# Minibinder variants against a dehydratase medium subunit

The target is the dehydratase medium subunit from Desulfatibacillum.

Target sequence: MGSPLLQVAQKPAVYLVVLGEAPDWFVQALENGLEEEGIPCERRDSQENDAVLAASQAAKASRINVGLSVKAAAGGAITGVVLHHRDLPEKRPLFHLTWEEVSTESLNRLGRNAARLVKGNPFIMDTADTAGPCGDSGTKDKLN

Starting binder sequence: SKRRAAEAALRSLDEILRAARRAGGFTPAVRRAVARFVERAAREVPFDGDELETLRFLRRMFRRNPSFFYAIKRYFRELRDA

Predicted complex (target, then binder):
Amino acid sequence: MGSPLLQVAQKPAVYLVVLGEAPDWFVQALENGLEEEGIPCERRDSQENDAVLAASQAAKASRINVGLSVKAAAGGAITGVVLHHRDLPEKRPLFHLTWEEVSTESLNRLGRNAARLVKGNPFIMDTADTAGPCGDSGTKDKLN
Amino acid sequence: SKRRAAEAALRSLDEILRAARRAGGFTPAVRRAVARFVERAAREVPFDGDELETLRFLRRMFRRNPSFFYAIKRYFRELRDA
């Protein structure tokens, strides 16, 4: 019989799987985004080599249904960063950043959006993502 | 084609967003317009099964929080660009 604290100590957390040897400062940017939004993040091991599948498994294992993955190639270049949800089809993550999109800023934003997905808060989106058609002046903020 | 259907869907989503801005938010009428859009898109866009399931997930998220409107719009941009 484990102690009551050990049985209750499994806190809800977004699970993060790091595949390969990603530079710590990129992974920390992602984790900092979650911390800024007040949602705990825990690293988990995975047998998967694919970032999308690893994030899906992480989401399914998470008590709050959200999983993240970071994949690095040999030499540490980040090739994919995935935000997934337990209820999404395994091969269709909510966000999948490619190597061209990766930066400390985009990783921080994705971490914040993972937390916002947990809380049901509005996503942080690029201006292009929230822009209407040409001529939609004066409205640049997301609606809620 | 899927690209052409996604382009038409994006135009519809932009019309709904303009209506939301005029109304000052995602009012019940605007939310009903989004629901009708999703039902129409499910019939008219040649989704595979996983794509349709993803759209239905995003609809559920939108019903809980209108911020997921932008996730729906991004999804159709991805379909257009695939």

All structures and binding effects here are computed predictions, not measurements.

## D50E+R74I

For D50E+R74I, the predicted outcome is a large loss of affinity against the starting design, which remains the baseline. In binder helix 3, E50 touches target P89 as D50 did. In helix 4, R74 hydrogen-bonds to the backbone of target L94 and lies against F95 and M125, whereas the shorter, nonpolar I74 keeps only F95. Either mutation could contribute.

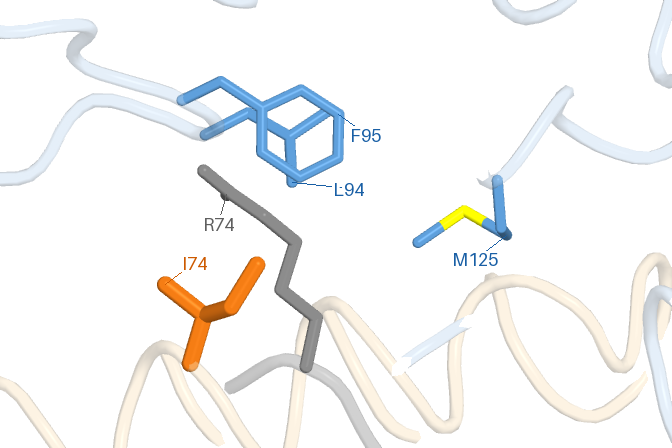
R74I beside target L94, F95 and M125, with the old side chain gray, the new one orange and target residues blue. Here and below, any dashes link polar atoms that lie close in one sampled model; only those that persist from model to model count as bonds in the text.

## K73Q

With K73Q, the complex is expected to form less readily than the baseline's. Binder K73 donates a hydrogen bond to the backbone of target A131, while Q73 finds no lasting partner. The nearby salt bridge from binder R77 to target D129 also goes, suggesting that lysine's reach and charge help secure this stretch.

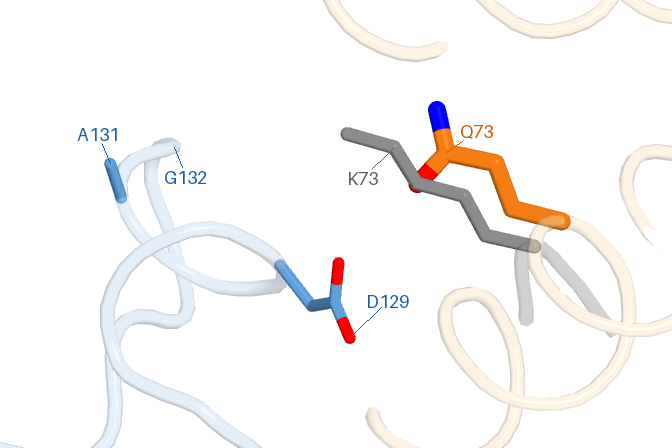
K73Q with target D129, A131 and G132.

## D50N

The binder carrying D50N falls far short of the baseline in predicted binding. N50 still touches target P89, so the contacts do not explain the drop. The mutation removes a negative charge near target R92, which may matter.

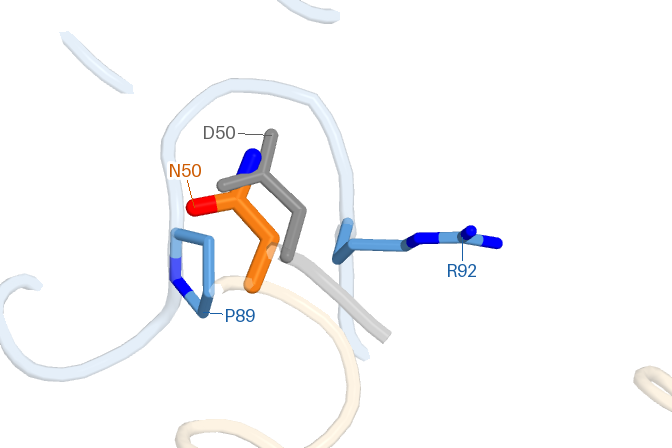
D50N with target P89 and R92.

## L17I

For L17I, no change in affinity is predicted, and the baseline stays. In binder helix 1, L17 grazes target L143 and I17 sits more firmly against it. Either aliphatic shape seems acceptable.

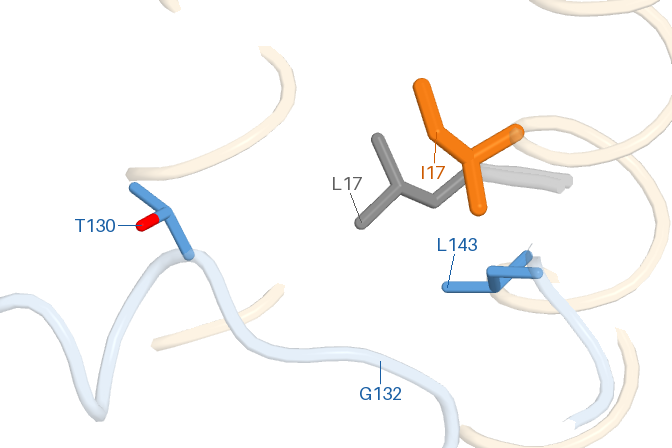
L17I with target T130, G132 and L143.

## K73D+R77K

If the binder takes K73D+R77K, the complex is predicted to form far less readily. D73 loses the hydrogen bond to target A131, and K77 only brushes target D129, where arginine made a salt bridge. Binder Y70 also leaves target M125 and T130. A carboxylate cannot replace lysine as a donor and may be repelled by D129, though the two mutations are not separated.

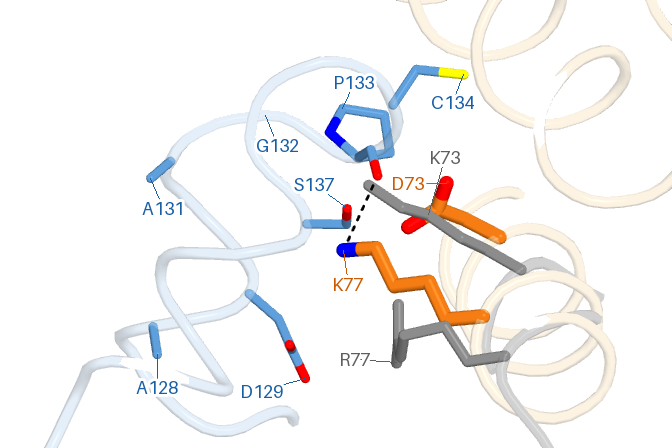
K73D+R77K with target residues including D129 and A131.

## F57H+R74M

This variant, F57H+R74M, performs far below the baseline in modelled binding. It has no reliable placement on the target, so its new contacts are unknown. In the baseline, binder F57 covers target H85, D87 and L88. Histidine is more polar, and methionine lacks the donors R74 offers to the target's L94 backbone, so two parts of the interface may suffer together.

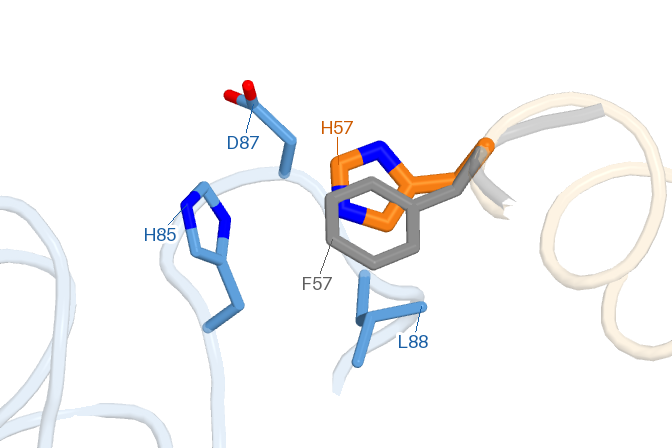
F57H laid onto the baseline's pose, with target H85, D87 and L88.

## R74W

For R74W, the prediction is a large loss of affinity. W74 rests against target L94 and F95, but the backbone hydrogen bond and the M125 contact are gone, and the binder shifts. This single mutation suggests that hydrophobic bulk cannot replace arginine's long, flexible chain and polar tip.

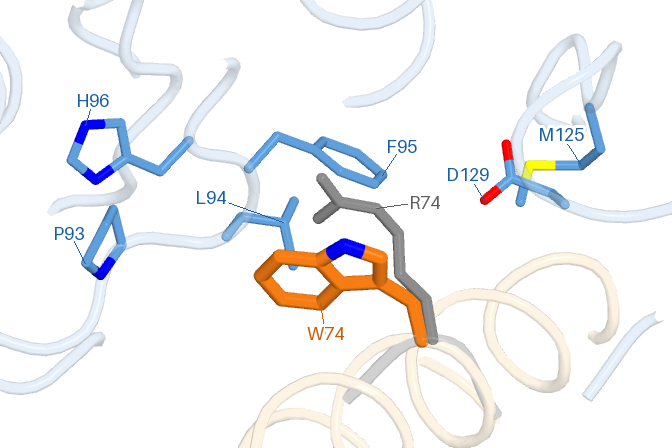
R74W with target residues including L94, F95 and M125.

## Y70R+A71G

With Y70R+A71G, the complex is expected to form much less readily, and the binder has no dependable pose. In the baseline, Y70 lies against target M125 and T130, and A71 against target F123. Arginine brings charge to a largely nonpolar patch, while glycine removes a methyl group and tends to loosen helices. Either could be responsible.

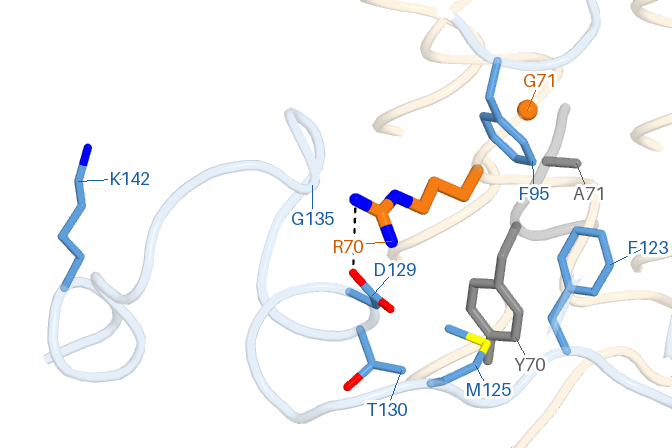
Y70R+A71G with target residues including F123, M125 and T130.

## F57I+L58R

The binder with F57I+L58R underperforms the baseline in predicted binding. I57 keeps target D87 and L88 but loses H85. R58 presses against target L94 and hydrogen-bonds to its backbone, where leucine made only light contact. However, the binder moves, and its S67 and F68 leave target P122 and F123. The new bond apparently does not make up for these losses.

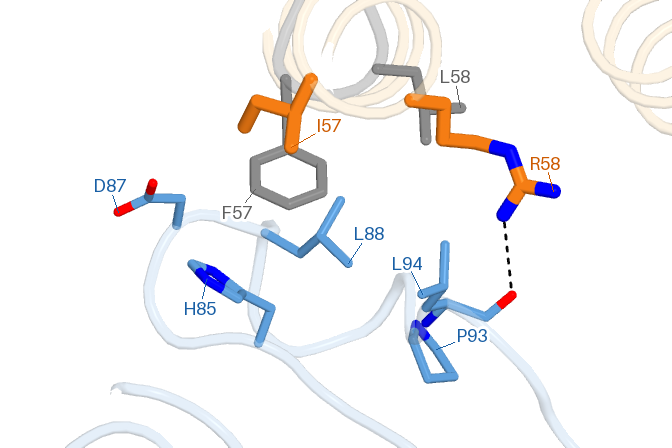
F57I+L58R with target H85, D87, L88, P93 and L94.

## D14L+L58M

For D14L+L58M, the computed result is a loss of affinity, so the starting design is still the baseline. Binder D14 touches target P133, while L14 has no stable contact. M58 meets target L94 more fully than leucine does, but the pose changes. The contacts do not show which mutation is costly.

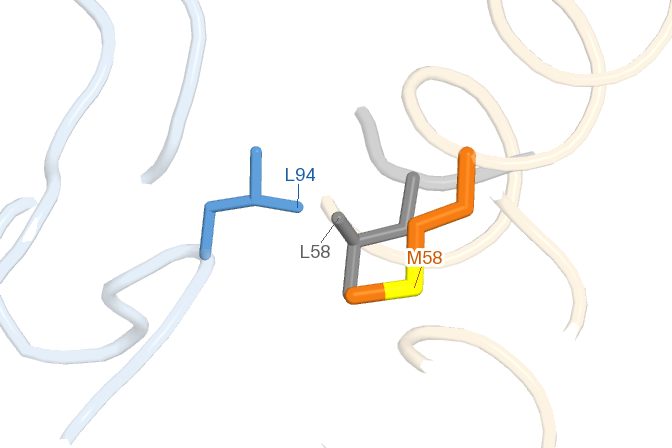
L58M with target L94.

## E7D+A71Q

If the binder takes E7D+A71Q, the complex is predicted to form more readily, and this variant becomes the baseline. Binder position 7 has no steady target contact with either residue. Q71 keeps alanine's contact with target F123 and extends to F95, making it the likelier contributor, although it is not tested alone. Binder N65 and S67 gain hydrogen bonds to the backbone of target N121 and F123. These also appear in two weaker variants, so they cannot explain the gain by themselves.

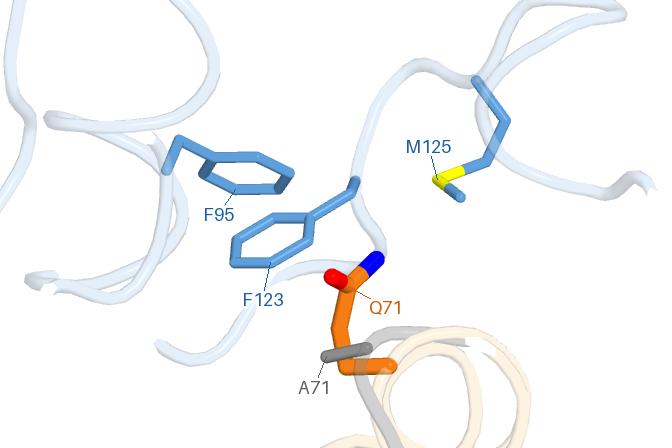
A71Q with target F95, F123 and M125.

## F26M+R74Y

Carrying F26M+R74Y, the binder falls well behind the baseline in modelled binding. Its loop residue F26 touches target L143, and R74 in this baseline lies against target F95. Neither replacement holds a contact, and the binder shifts. As with tryptophan, a ring at 74 seems a poor fit, though F26M may share the cost.

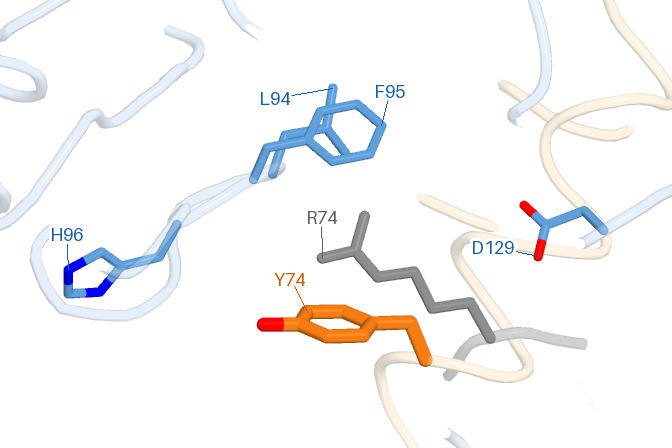
R74Y with target L94, F95, H96 and D129.

## L58F+M61E

For L58F+M61E, the predicted outcome is a gain of affinity, and both mutations join the baseline. F58 settles against target L94, which leucine only skimmed, while E61 stays at the edge of target L117, like methionine. Binder R64 gains a hydrogen bond to the L117 backbone, and Q71 loses target F123. The phenyl ring plausibly suits the nonpolar L94, but M58 reached it too in a weaker variant, and M61E may contribute.

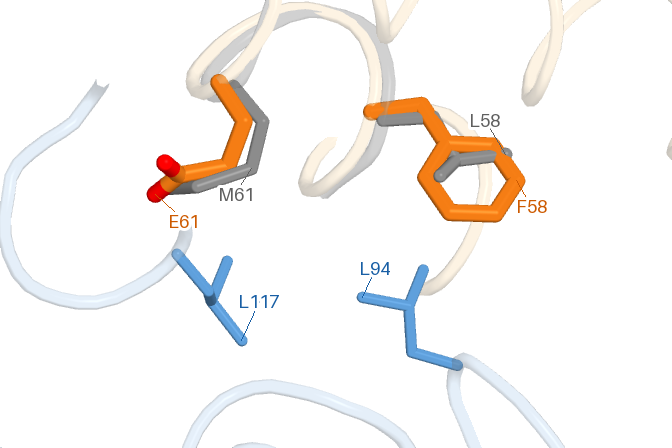
L58F+M61E with target L94 and L117.

## Y75L

With Y75L, the complex is expected to form more readily, so the mutation is carried forward. Both tyrosine and leucine only graze target R92. The change appears in their neighbours: binder T54 gains a hydrogen bond to R92, and binder E78 a salt bridge. The smaller side chain may leave R92 room to reach these partners.

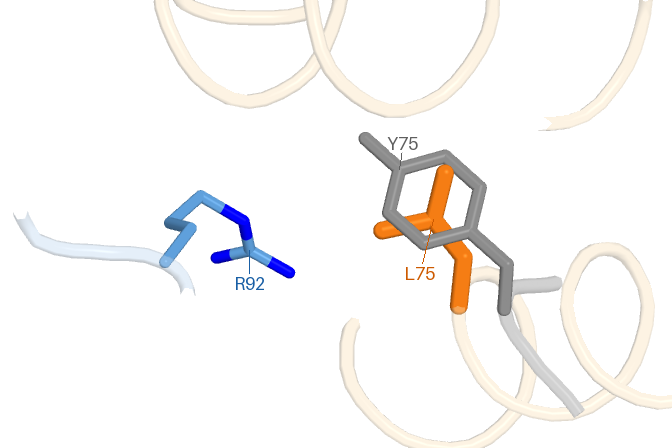
Y75L with target R92.

## R21E+F68V

The R21E+F68V variant roughly matches the baseline in predicted binding and is not kept. E21 gives up arginine's salt bridge with target D136 and its contact with L143. Binder F68 nestles among target L94, L117 and F123, whereas V68 only brushes F123. The contacts do not explain why these losses cost so little.

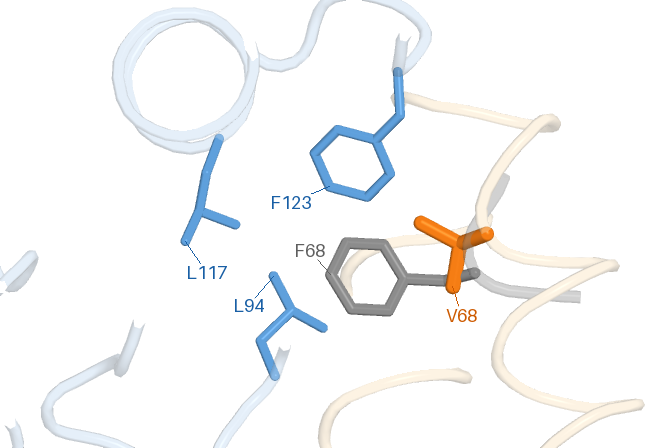
F68V with target L94, L117 and F123.

## R21K

For R21K, predicted affinity is about unchanged, and the baseline stays. K21 still touches target L143 but trades the D136 salt bridge for one with target D141, adding a hydrogen bond to that residue's backbone. One acidic partner appears to serve as well as the other.

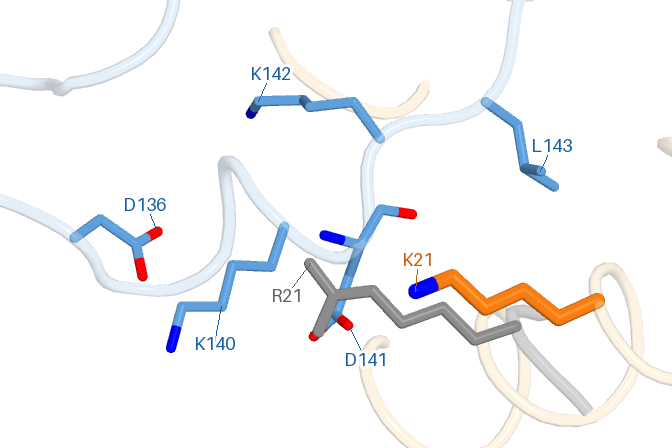
R21K with target residues including D136, D141 and L143.

## F58R+R74K

If the binder takes F58R+R74K, the complex is predicted to form less readily than the baseline's. R58 only skims target P93 and L94, giving up phenylalanine's close fit. K74 keeps a positive charge but loses the hydrogen bond R74 makes to the L94 backbone in this baseline. Both mutations loosen contact with the same target strand, and either may account for the decline.

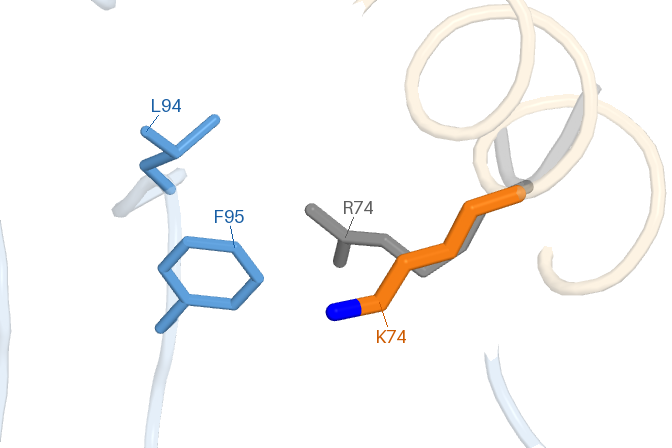
R74K with target L94 and F95.

## E51Q

The binder carrying E51Q is level with the baseline in modelled binding, and E51 is retained. Both side chains sit at the fringe of target R92. E51 forms a salt bridge with it in the starting design, but binder E78 now fills that role, which may make the charge at 51 dispensable.

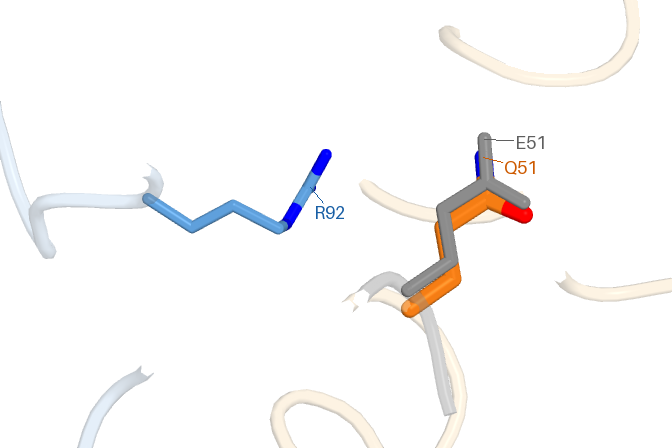
E51Q with target R92.

## R21Y

For R21Y, the prediction is essentially no change in affinity, and the baseline stands. Y21 keeps the contact with target L143 but has no salt bridge to D136. Together with the glutamate and lysine variants, this suggests that binder position 21 contributes little.

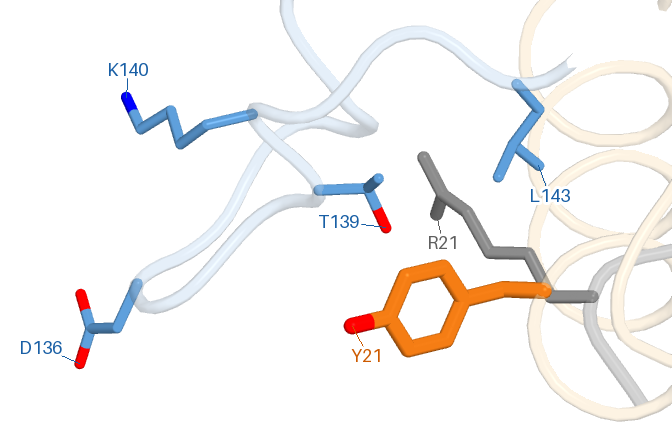
R21Y with target D136, T139, K140 and L143.

## Final design

The best design combines E7D, L58F, M61E, A71Q and Y75L. It is predicted to bind far better than the starting design, with a confidently modelled interface.

Final binder sequence: SKRRAADAALRSLDEILRAARRAGGFTPAVRRAVARFVERAAREVPFDGDELETLRFFRREFRRNPSFFYQIKRLFRELRDA

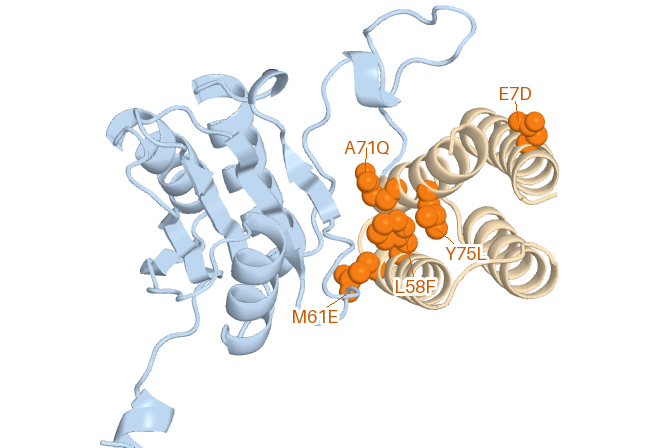
The final complex, with the target pale blue, the binder pale orange and side chains that differ from the start as orange spheres.

## What the target wants from a binder

The predictions favor an interface carried by binder helices 3 and 4. On helix 3, they favor aspartate at 50, near target P89 and R92, and phenylalanine at 57 and 58, against target H85, D87, L88 and L94. On helix 4, they favor arginine at 74 for the L94 backbone, glutamine at 71 against target F95, and leucine at 75, which seems to let binder T54 and E78 engage target R92. K73 and Y70 are worth keeping, although neither holds a steady contact in the final model. The support for positions 57, 58, 70 and 71 comes only from paired mutations.

The changes to avoid are neutralizing D50, replacing R74 with any of the residues tried, removing the positive charge at 73 and, more tentatively, putting arginine at 58. Binder position 21 is predicted to be tolerant, as are conservative swaps at 17 and, once E78 pairs with target R92, at 51.